Q: What surface of the target does the binder cover? The target is a Deinococcus VapC family toxin, from a type II toxin-antitoxin system.

Target sequence: MIVLDASALLTYFFGEPGADQVEKRLPGSVMHTVNYAEVLSKLAERGLAPKAAEHQLEQAGLSQVIRIDAGTSADALAVARLRPLTRAAGLSLGDRYCLALADRLGVAAATTDRSWGTLDLGIPVEVLR

Starting minibinder: NEELIKLVRQLLKLFKKLEKAKKSGGLNIELAIKFMRQFAKILRKILKAIEEERNSSGSSDEDDEFSDDDSSGSASALISRFLEYYSNR

Modelled complex:
Amino acid sequence: MIVLDASALLTYFFGEPGADQVEKRLPGSVMHTVNYAEVLSKLAERGLAPKAAEHQLEQAGLSQVIRIDAGTSADALAVARLRPLTRAAGLSLGDRYCLALADRLGVAAATTDRSWGTLDLGIPVEVLR
Amino acid sequence: NEELIKLVRQLLKLFKKLEKAKKSGGLNIELAIKFMRQFAKILRKILKAIEEERNSSGSSDEDDEFSDDDSSGSASALISRFLEYYSNR
Repeated sequence: MIVLDASALLTYFFGEPGADQVEKRLPGSVMHTVNYAEVLSKLAERGLAPKAAEHQLEQAGLSQVIRIDAGTSADALAVARLRPLTRAAGLSLGDRYCLALADRLGVAAATTDRSWGTLDLGIPVEVLR
Repeated sequence: NEELIKLVRQLLKLFKKLEKAKKSGGLNIELAIKFMRQFAKILRKILKAIEEERNSSGSSDEDDEFSDDDSSGSASALISRFLEYYSNR
């Protein structure tokens, strides 16, 4: 089990470098609802209305492959604690929700962003490239 | 617009295959990944076609924001309407 950030799932859908590595991690993976919102938002920027994007992903069997975690209020506290520790690396709010979820589940976070590899947070990180 | 209609038909065909696999109880994780892979290929083509339509439509690139045309001719709107129709059956 691994937690995916938005960059990983987008890399997979766009067929960018790292897509094959992401595909190997998809079975039984988890994504925070905030990161899922980022994915839908990026598709909307590309011109695919969010309702259509969500429908297509569900019809393509997303829920059979990836579990979307609704999150908890405890995630907000974990995200806030991560802010000073990740500021220099430039991690977004959404990136911190991904890390918070990985910590809560006791599993690694997966990303295609190499800057995550420099973090020393006590949360395992896999850079998929 | 002919390319987008063709792509939407391919997408609907894929969704029907997946629905049939769900009903037969034959949808395992390996098959679900294969469906997702096929979906990703079609999605990339749809997004490319949307972008090409937006780039070739010079009027939509204007700074004029008083026009609330809702992009009624946009490929995204067409795709959304077809998918909503299919999902409501």

A: A mostly helical surface. The binder's second helix lies across target Tyr12, Phe13 and Phe14, with Glu23 and Pro27 toward one end and the Gly47 loop toward the other. Its first helix meets the target's stretch from Gln56 to Gly61, and its third sits near Ala49 and Gln56. All structures and binding changes here are computed, not measured. Each mutant is compared with the template, the best design so far.

Q: Binder Phe39 touches target Phe13, Gln56, Leu57 and Ala60, binder Leu43 touches target Phe13, and binder Ile50 meets target Gly47. Phe39Leu/Leu43Ile/Ile50Leu: good idea or bad idea for binding?

A: Bad idea; predicted binding drops sharply, and no reliable bound structure emerges. All three positions stay hydrophobic, so shape probably matters here, though no single mutation can be blamed.

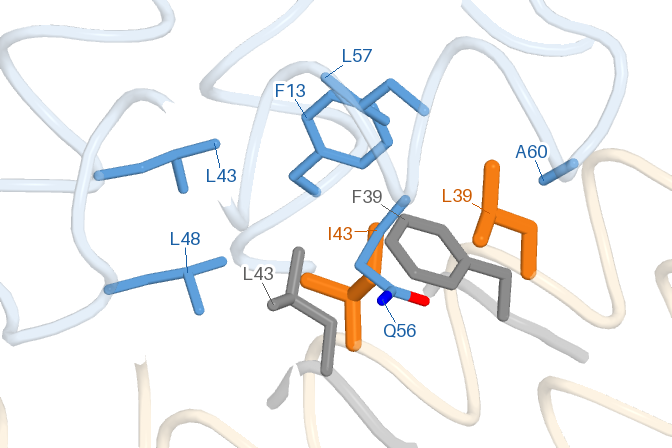
Phe39Leu and Leu43Ile near target Phe13, Gln56, Leu57 and Ala60, with old side chains gray, new ones orange and target residues blue. Dashes in these pictures mark polar contacts in a single prediction; the discussion ignores those that don't recur across predictions.

Q: Binder Phe15 rests on target Gln56, Gln59 and Ala60, binder Leu47 on target Phe14, and binder Ile50 on target Gly47. Does Phe15Met/Leu47Val/Ile50Val hold on more tightly?

A: Seemingly not; its predicted grip loosens, and its placement is uncertain. Trading a flat ring for a flexible chain while shortening two other side chains may leave gaps.

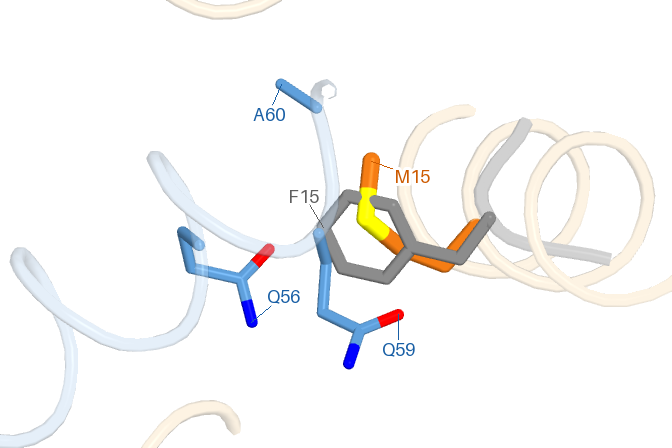
Phe15Met beside target Gln56, Gln59 and Ala60.

Q: Binder Leu43 contacts target Phe13. Binder Arg44 hydrogen-bonds to that residue's backbone and lies along target Phe13 to Gly15, while binder Arg54 grazes target Glu45 to Gly47. With Leu43Ser/Arg44Leu/Arg54Lys, what happens to binding?

A: Predicted binding decreases, with no trustworthy pose. Serine offers an aromatic ring little cover, and leucine cannot make arginine's side-chain hydrogen bond. Either could contribute.

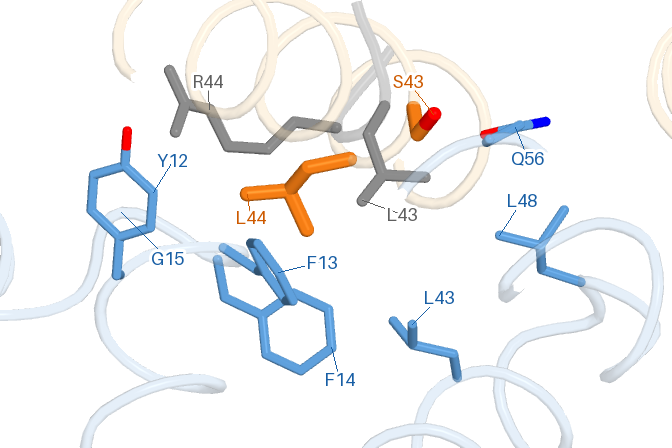
Arg44Leu and Leu43Ser near target Tyr12, Phe13, Phe14 and Gly15.

Q: Binder Lys22 only brushes target Gln64, and binder Met36 nestles against target Tyr12, Phe13 and Leu62. What happens to affinity when Lys22Glu/Met36Leu is introduced?

A: Computed affinity holds steady. Glu22 hydrogen-bonds to target Gln64, and Leu36 keeps methionine's partners while adding target Val65. Leucine appears to suit this hydrophobic patch, but the new contacts bring no clear gain, and the template stays unchanged.

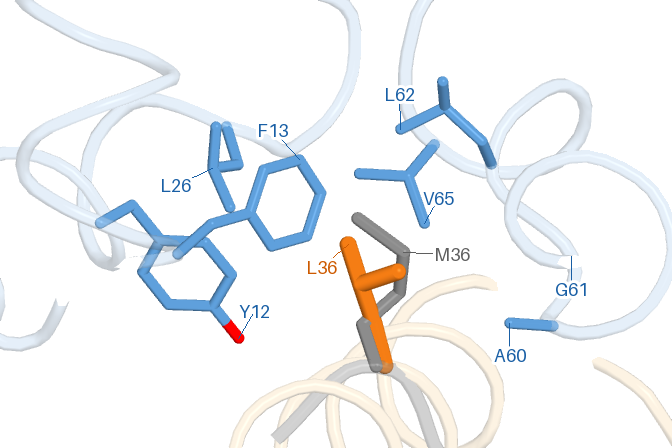
Met36Leu among target Tyr12, Phe13, Leu62 and Val65.

Q: Binder Leu11, Leu47 and Ser87 touch target Gln56, Phe14 and His55, respectively. How does Leu11Phe/Leu47Ile/Ser87Ala stack up against the template?

A: Behind it in predicted binding, and without a dependable pose. The larger ring may crowd target Gln56, or isoleucine's branch near the backbone may fit target Phe14 poorly.

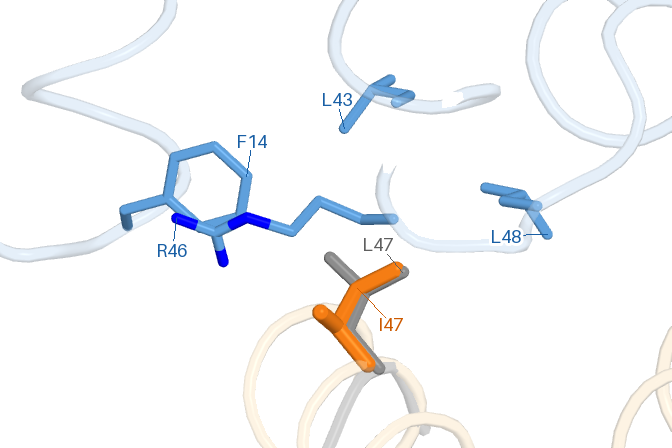
Leu47Ile near target Phe14, Arg46 and Leu48.

Q: Binder Leu18 sits on target Ala60 and Gly61, binder Met36 on target Tyr12, Phe13 and Leu62, and binder Ser80 skims target Ala49 and Ala52. Is Leu18Arg/Met36Leu/Ser80Asn a good idea or a bad one?

A: Good idea; predicted affinity rises greatly, and this becomes the template. Arg18 keeps leucine's contacts and hydrogen-bonds to target Gln64, which also gains a backbone hydrogen bond with binder Leu27 and contact with binder Ala32. Leu36 again reaches target Val65, binder Leu47 picks up target Arg46, and Asn80 has no stable partner. Arginine's long stem and polar tip offer a plausible explanation, although that mutation is not tested alone.

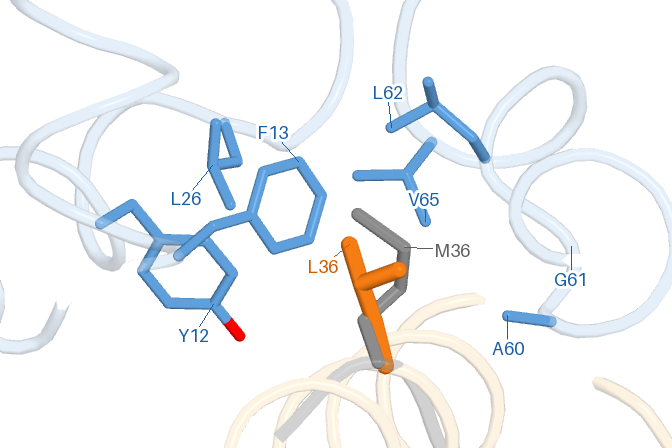
Met36Leu with target Tyr12, Phe13, Leu62 and Val65 around it.

Q: Binder Leu36 now contacts target Tyr12, Phe13, Leu62 and Val65, while binder Leu11 meets target Gln56 and binder Ile50 meets target Gly47. Does Leu11Lys/Leu36Gly/Ile50Leu grip more tightly?

A: Seemingly not; its predicted grip is far looser, and its position cannot be pinned down. Glycine removes the side chain from a hydrophobic patch and tends to destabilize helices, making it a likely contributor.

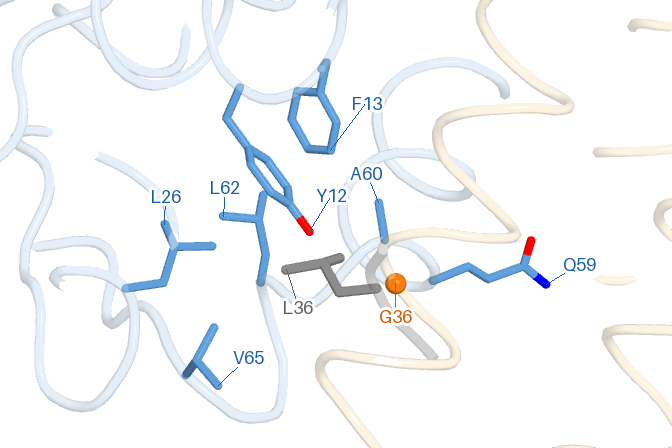
Leu36Gly facing target Tyr12, Phe13, Leu62 and Val65.

Q: In the binder's loops, Asn28 grazes target Gln64 and Gly58 has no lasting target contact. Suppose Asn28Asp/Gly58Ala goes in. What happens to binding?

A: Predicted binding stays put, and so does the template. Asp28 still only grazes target Gln64, and Ala58 finds no partner. Both seem too peripheral for these changes to matter.

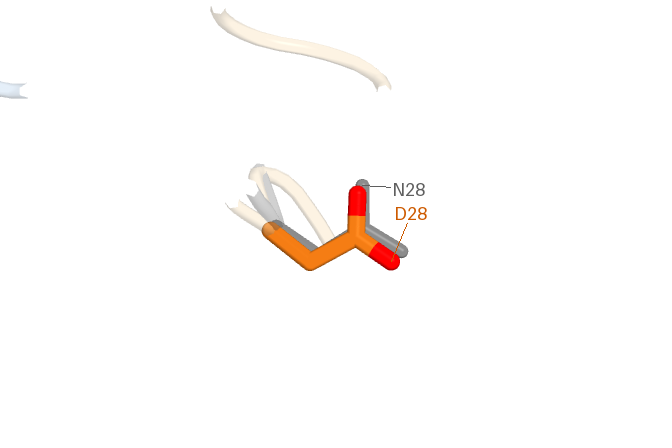
Asn28Asp, with no target residue close enough to be drawn.

Q: Binder Leu11 touches target Gln56, binder Leu43 touches target Phe13, and binder Arg54 now hydrogen-bonds to the backbone of target Glu45. What does Leu11Phe/Leu43Glu/Arg54Gln do to affinity?

A: Predicted affinity falls steeply, leaving no credible pose. Burying glutamate's charge against target Phe13 would probably be costly, though the other mutations may share the blame.

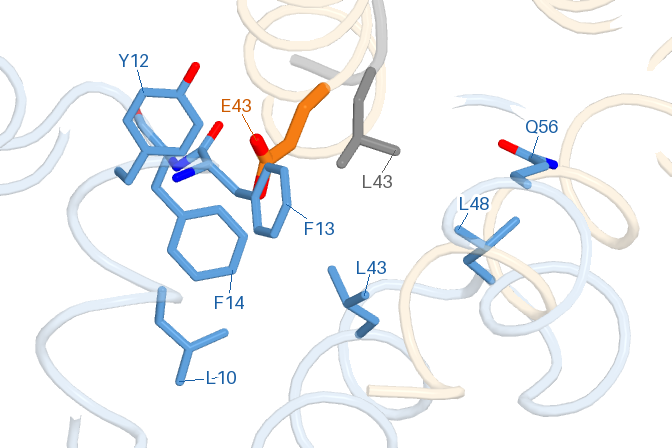
Leu43Glu, laid onto the template's pose, near target Phe13, Phe14 and Leu48.

Q: Binder Arg18 lies on target Ala60 and Gly61 and hydrogen-bonds to Gln64, while binder Ile79 contacts target Leu48. Where does Arg18Ala/Ile79Val stand against the template?

A: Far behind it, by prediction. Ala18 just brushes target Gln59, and Val79 loses its contact. Binder Leu27 loses its hydrogen bond to target Gln64, and binder Ile33 and Ile50 slip off target Glu23 and Gly47, respectively. Shortening both side chains appears to loosen the wider interface.

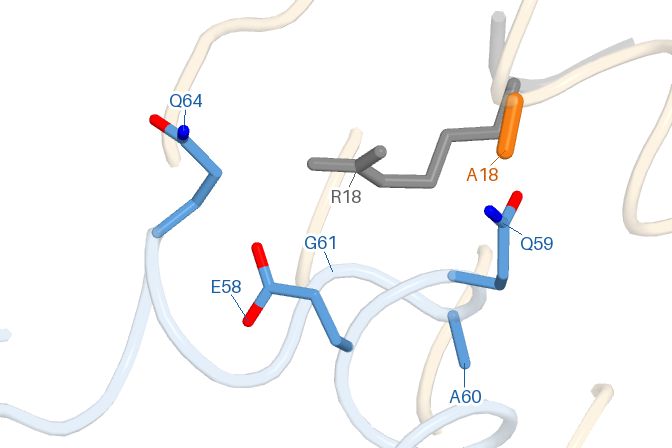
Arg18Ala near target Gln59, Ala60, Gly61 and Gln64.

Q: Neither Asp70, in a binder loop, nor Phe82, in its third helix, steadily touches the target. Asp70Gly/Phe82Arg: good idea or bad idea?

A: Good idea; predicted affinity rises, and this is the new template. Neither new residue makes a steady contact, and binder Arg44 even loses touch with target Gly15. The contacts don't explain the gain.

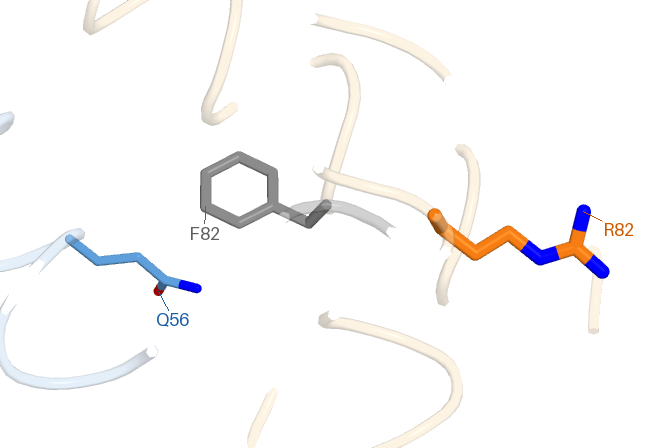
Phe82Arg with target Gln56.

Q: Binder Arg18 spans target Ala60, Gly61 and Gln64, binder Ile33 touches target Glu23, Pro27 and Val65, and binder Leu83 meets target Gln56. Does Arg18Tyr/Ile33Val/Leu83Ile hold on more tightly?

A: Seemingly not; its modelled grip loosens. Tyr18 covers target Gln59, Ala60 and Gly61, Val33 keeps the old partners, and Ile83 adds target Ala52. Target Ala60 trades binder Phe15 for binder Leu36. However, target Gln64 loses its hydrogen bonds to binder positions 18 and 27, which the added packing may not repay.

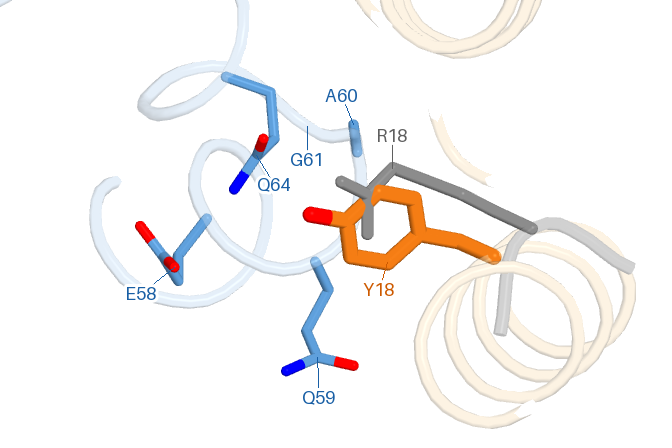
Arg18Tyr beside target Gln59, Ala60, Gly61 and Gln64.

Q: Binder Arg18 has those same partners, binder Ile29 touches target Pro27 and Val65, and binder Asp68 has no steady contact. What happens to binding with Arg18Lys/Ile29Thr/Asp68Ala?

A: Predicted binding decreases. Lys18 turns to target Gln59 and hydrogen-bonds to its backbone, Thr29 keeps only target Pro27, and Ala68 stays unengaged. Binder Leu27 loses its hydrogen bond to target Gln64, and binder Ala32 loses its contact there. Positive charge alone seems unable to replace arginine's reach, though threonine's reduced packing may also count.

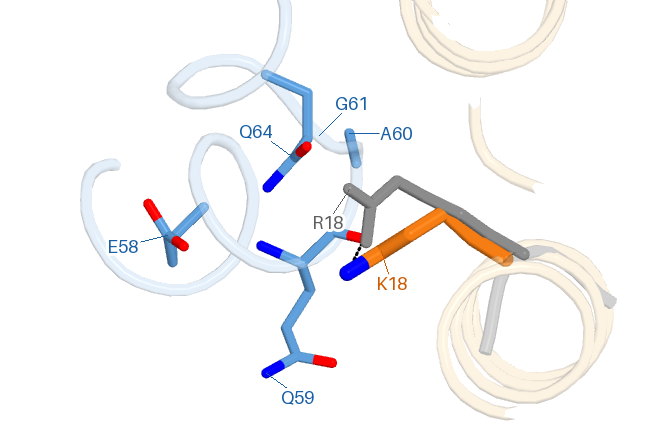
Arg18Lys beside target Gln59, Ala60, Gly61 and Gln64.

Q: Binder Phe39 rests against target Phe13, Gln56, Leu57 and Ala60, binder Ile50 meets target Gly47, and binder Arg54 skims target Glu45 to Gly47. What happens to affinity when Phe39Leu/Ile50Thr/Arg54Gly is introduced?

A: Computed affinity falls a long way, and no bound arrangement is convincing. Both mutants with Leu39 fare very poorly, suggesting the ring fills space that leucine cannot, but both also alter binder Ile50.

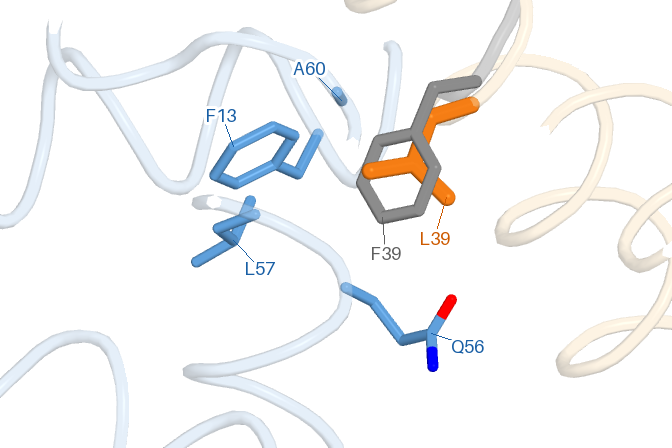
Phe39Leu among target Phe13, Gln56, Leu57 and Ala60.

Q: Binder Leu36, Ala40 and Leu43 all touch target Phe13, with Leu36 also reaching target Tyr12, Leu62 and Val65. How does Leu36Ser/Ala40Ile/Leu43Asn stack up?

A: Far behind the template in predicted binding, with its pose unresolved. Polar groups replace two leucines around the target's ring, and isoleucine may be too bulky where alanine fits.

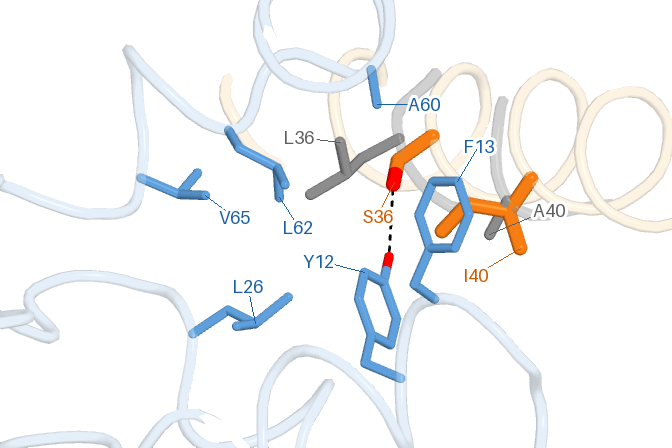
Leu36Ser and Ala40Ile near target Tyr12, Phe13, Leu62 and Val65.

Q: Binder Arg18 and Leu27 both hydrogen-bond to target Gln64, and binder Leu47 contacts target Phe14 and Arg46. Is Arg18Ser/Leu27Lys/Leu47Ala good or bad for binding?

A: Bad; predicted binding plunges, and the docking is uncertain. Serine is probably too short to reach target Gln64, and alanine would leave target Phe14 less covered, so both ends of the interface may suffer.

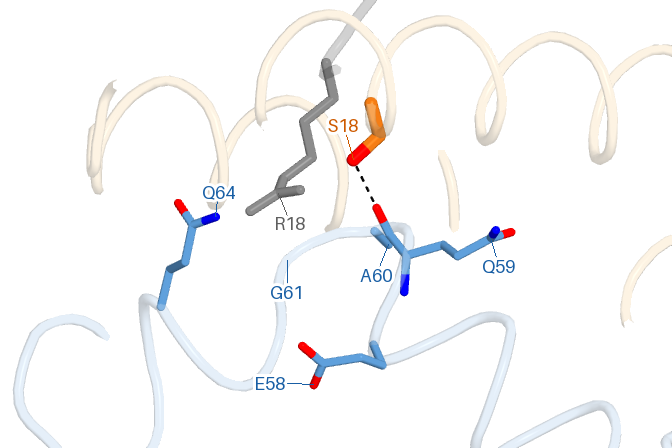
Arg18Ser near target Ala60, Gly61 and Gln64.

Q: Binder Ile29 touches target Pro27 and Val65. Binder Arg44 hydrogen-bonds to the backbone of target Tyr12 and Phe13 and leans on Phe14, while binder Arg54 grazes target Glu45 to Gly47. Does Ile29Leu/Arg44Glu/Arg54Val hold on more tightly?

A: Seemingly not; its predicted grip loosens greatly. Leu29 keeps the same partners, but Glu44 only skims target Phe13 and Phe14, Val54 has no steady contact, and binder Leu36 leaves target Phe13. New links from binder Glu51 to target Arg46 and from binder Arg18 to target Ala60 don't compensate. Glutamate cannot donate hydrogen bonds to backbone carbonyls as arginine does, which likely matters.

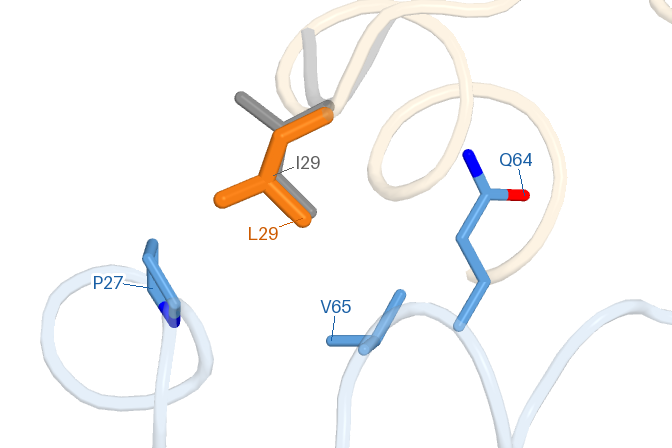
Ile29Leu near target Pro27, Gln64 and Val65.

Q: Which design comes out best overall?

A: The one carrying Leu18Arg/Met36Leu/Asp70Gly/Ser80Asn/Phe82Arg. It is predicted to bind far better than the starting design, with a confidently modelled interface.

Final sequence: NEELIKLVRQLLKLFKKREKAKKSGGLNIELAIKFLRQFAKILRKILKAIEEERNSSGSSDEDDEFSDDGSSGSASALINRRLEYYSNR

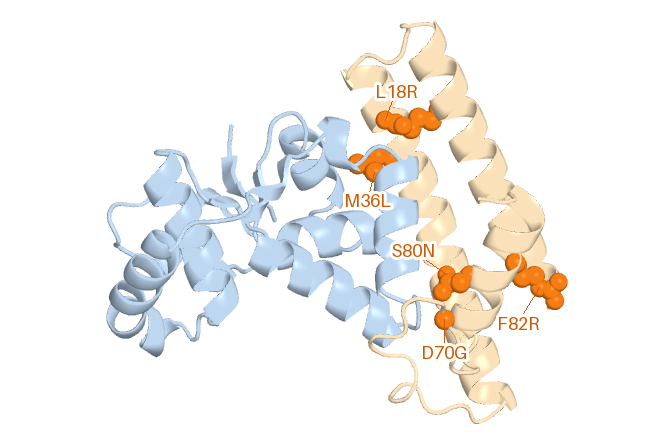
The whole final complex, with the target pale blue, the binder pale orange and side chains that differ from the start as orange spheres.

Q: So what does this target want from a binder?

A: The predictions favor close hydrophobic cover around target Phe13 and Phe14: leucine or methionine at binder position 36, phenylalanine at 39, a small alanine at 40, and leucines at 43 and 47. Binder Leu11, Phe15, Ile29, Ile33 and Ile50 extend that packing.

At the rim they favor long hydrogen-bond donors, with binder Arg18 reaching target Gln64 and binder Arg44 engaging the backbone of target Tyr12 and Phe13. Binder Arg37, never mutated, forms a salt bridge with target Glu23. Gly70 and Arg82 together help the binder for reasons that remain unclear.

They disfavor shrinking the hydrophobic core, putting polar or charged groups against target Phe13, and replacing Arg18 or Arg44. Even conservative swaps in the core deserve caution. Because every mutant combines mutations, each single-position preference remains an inference.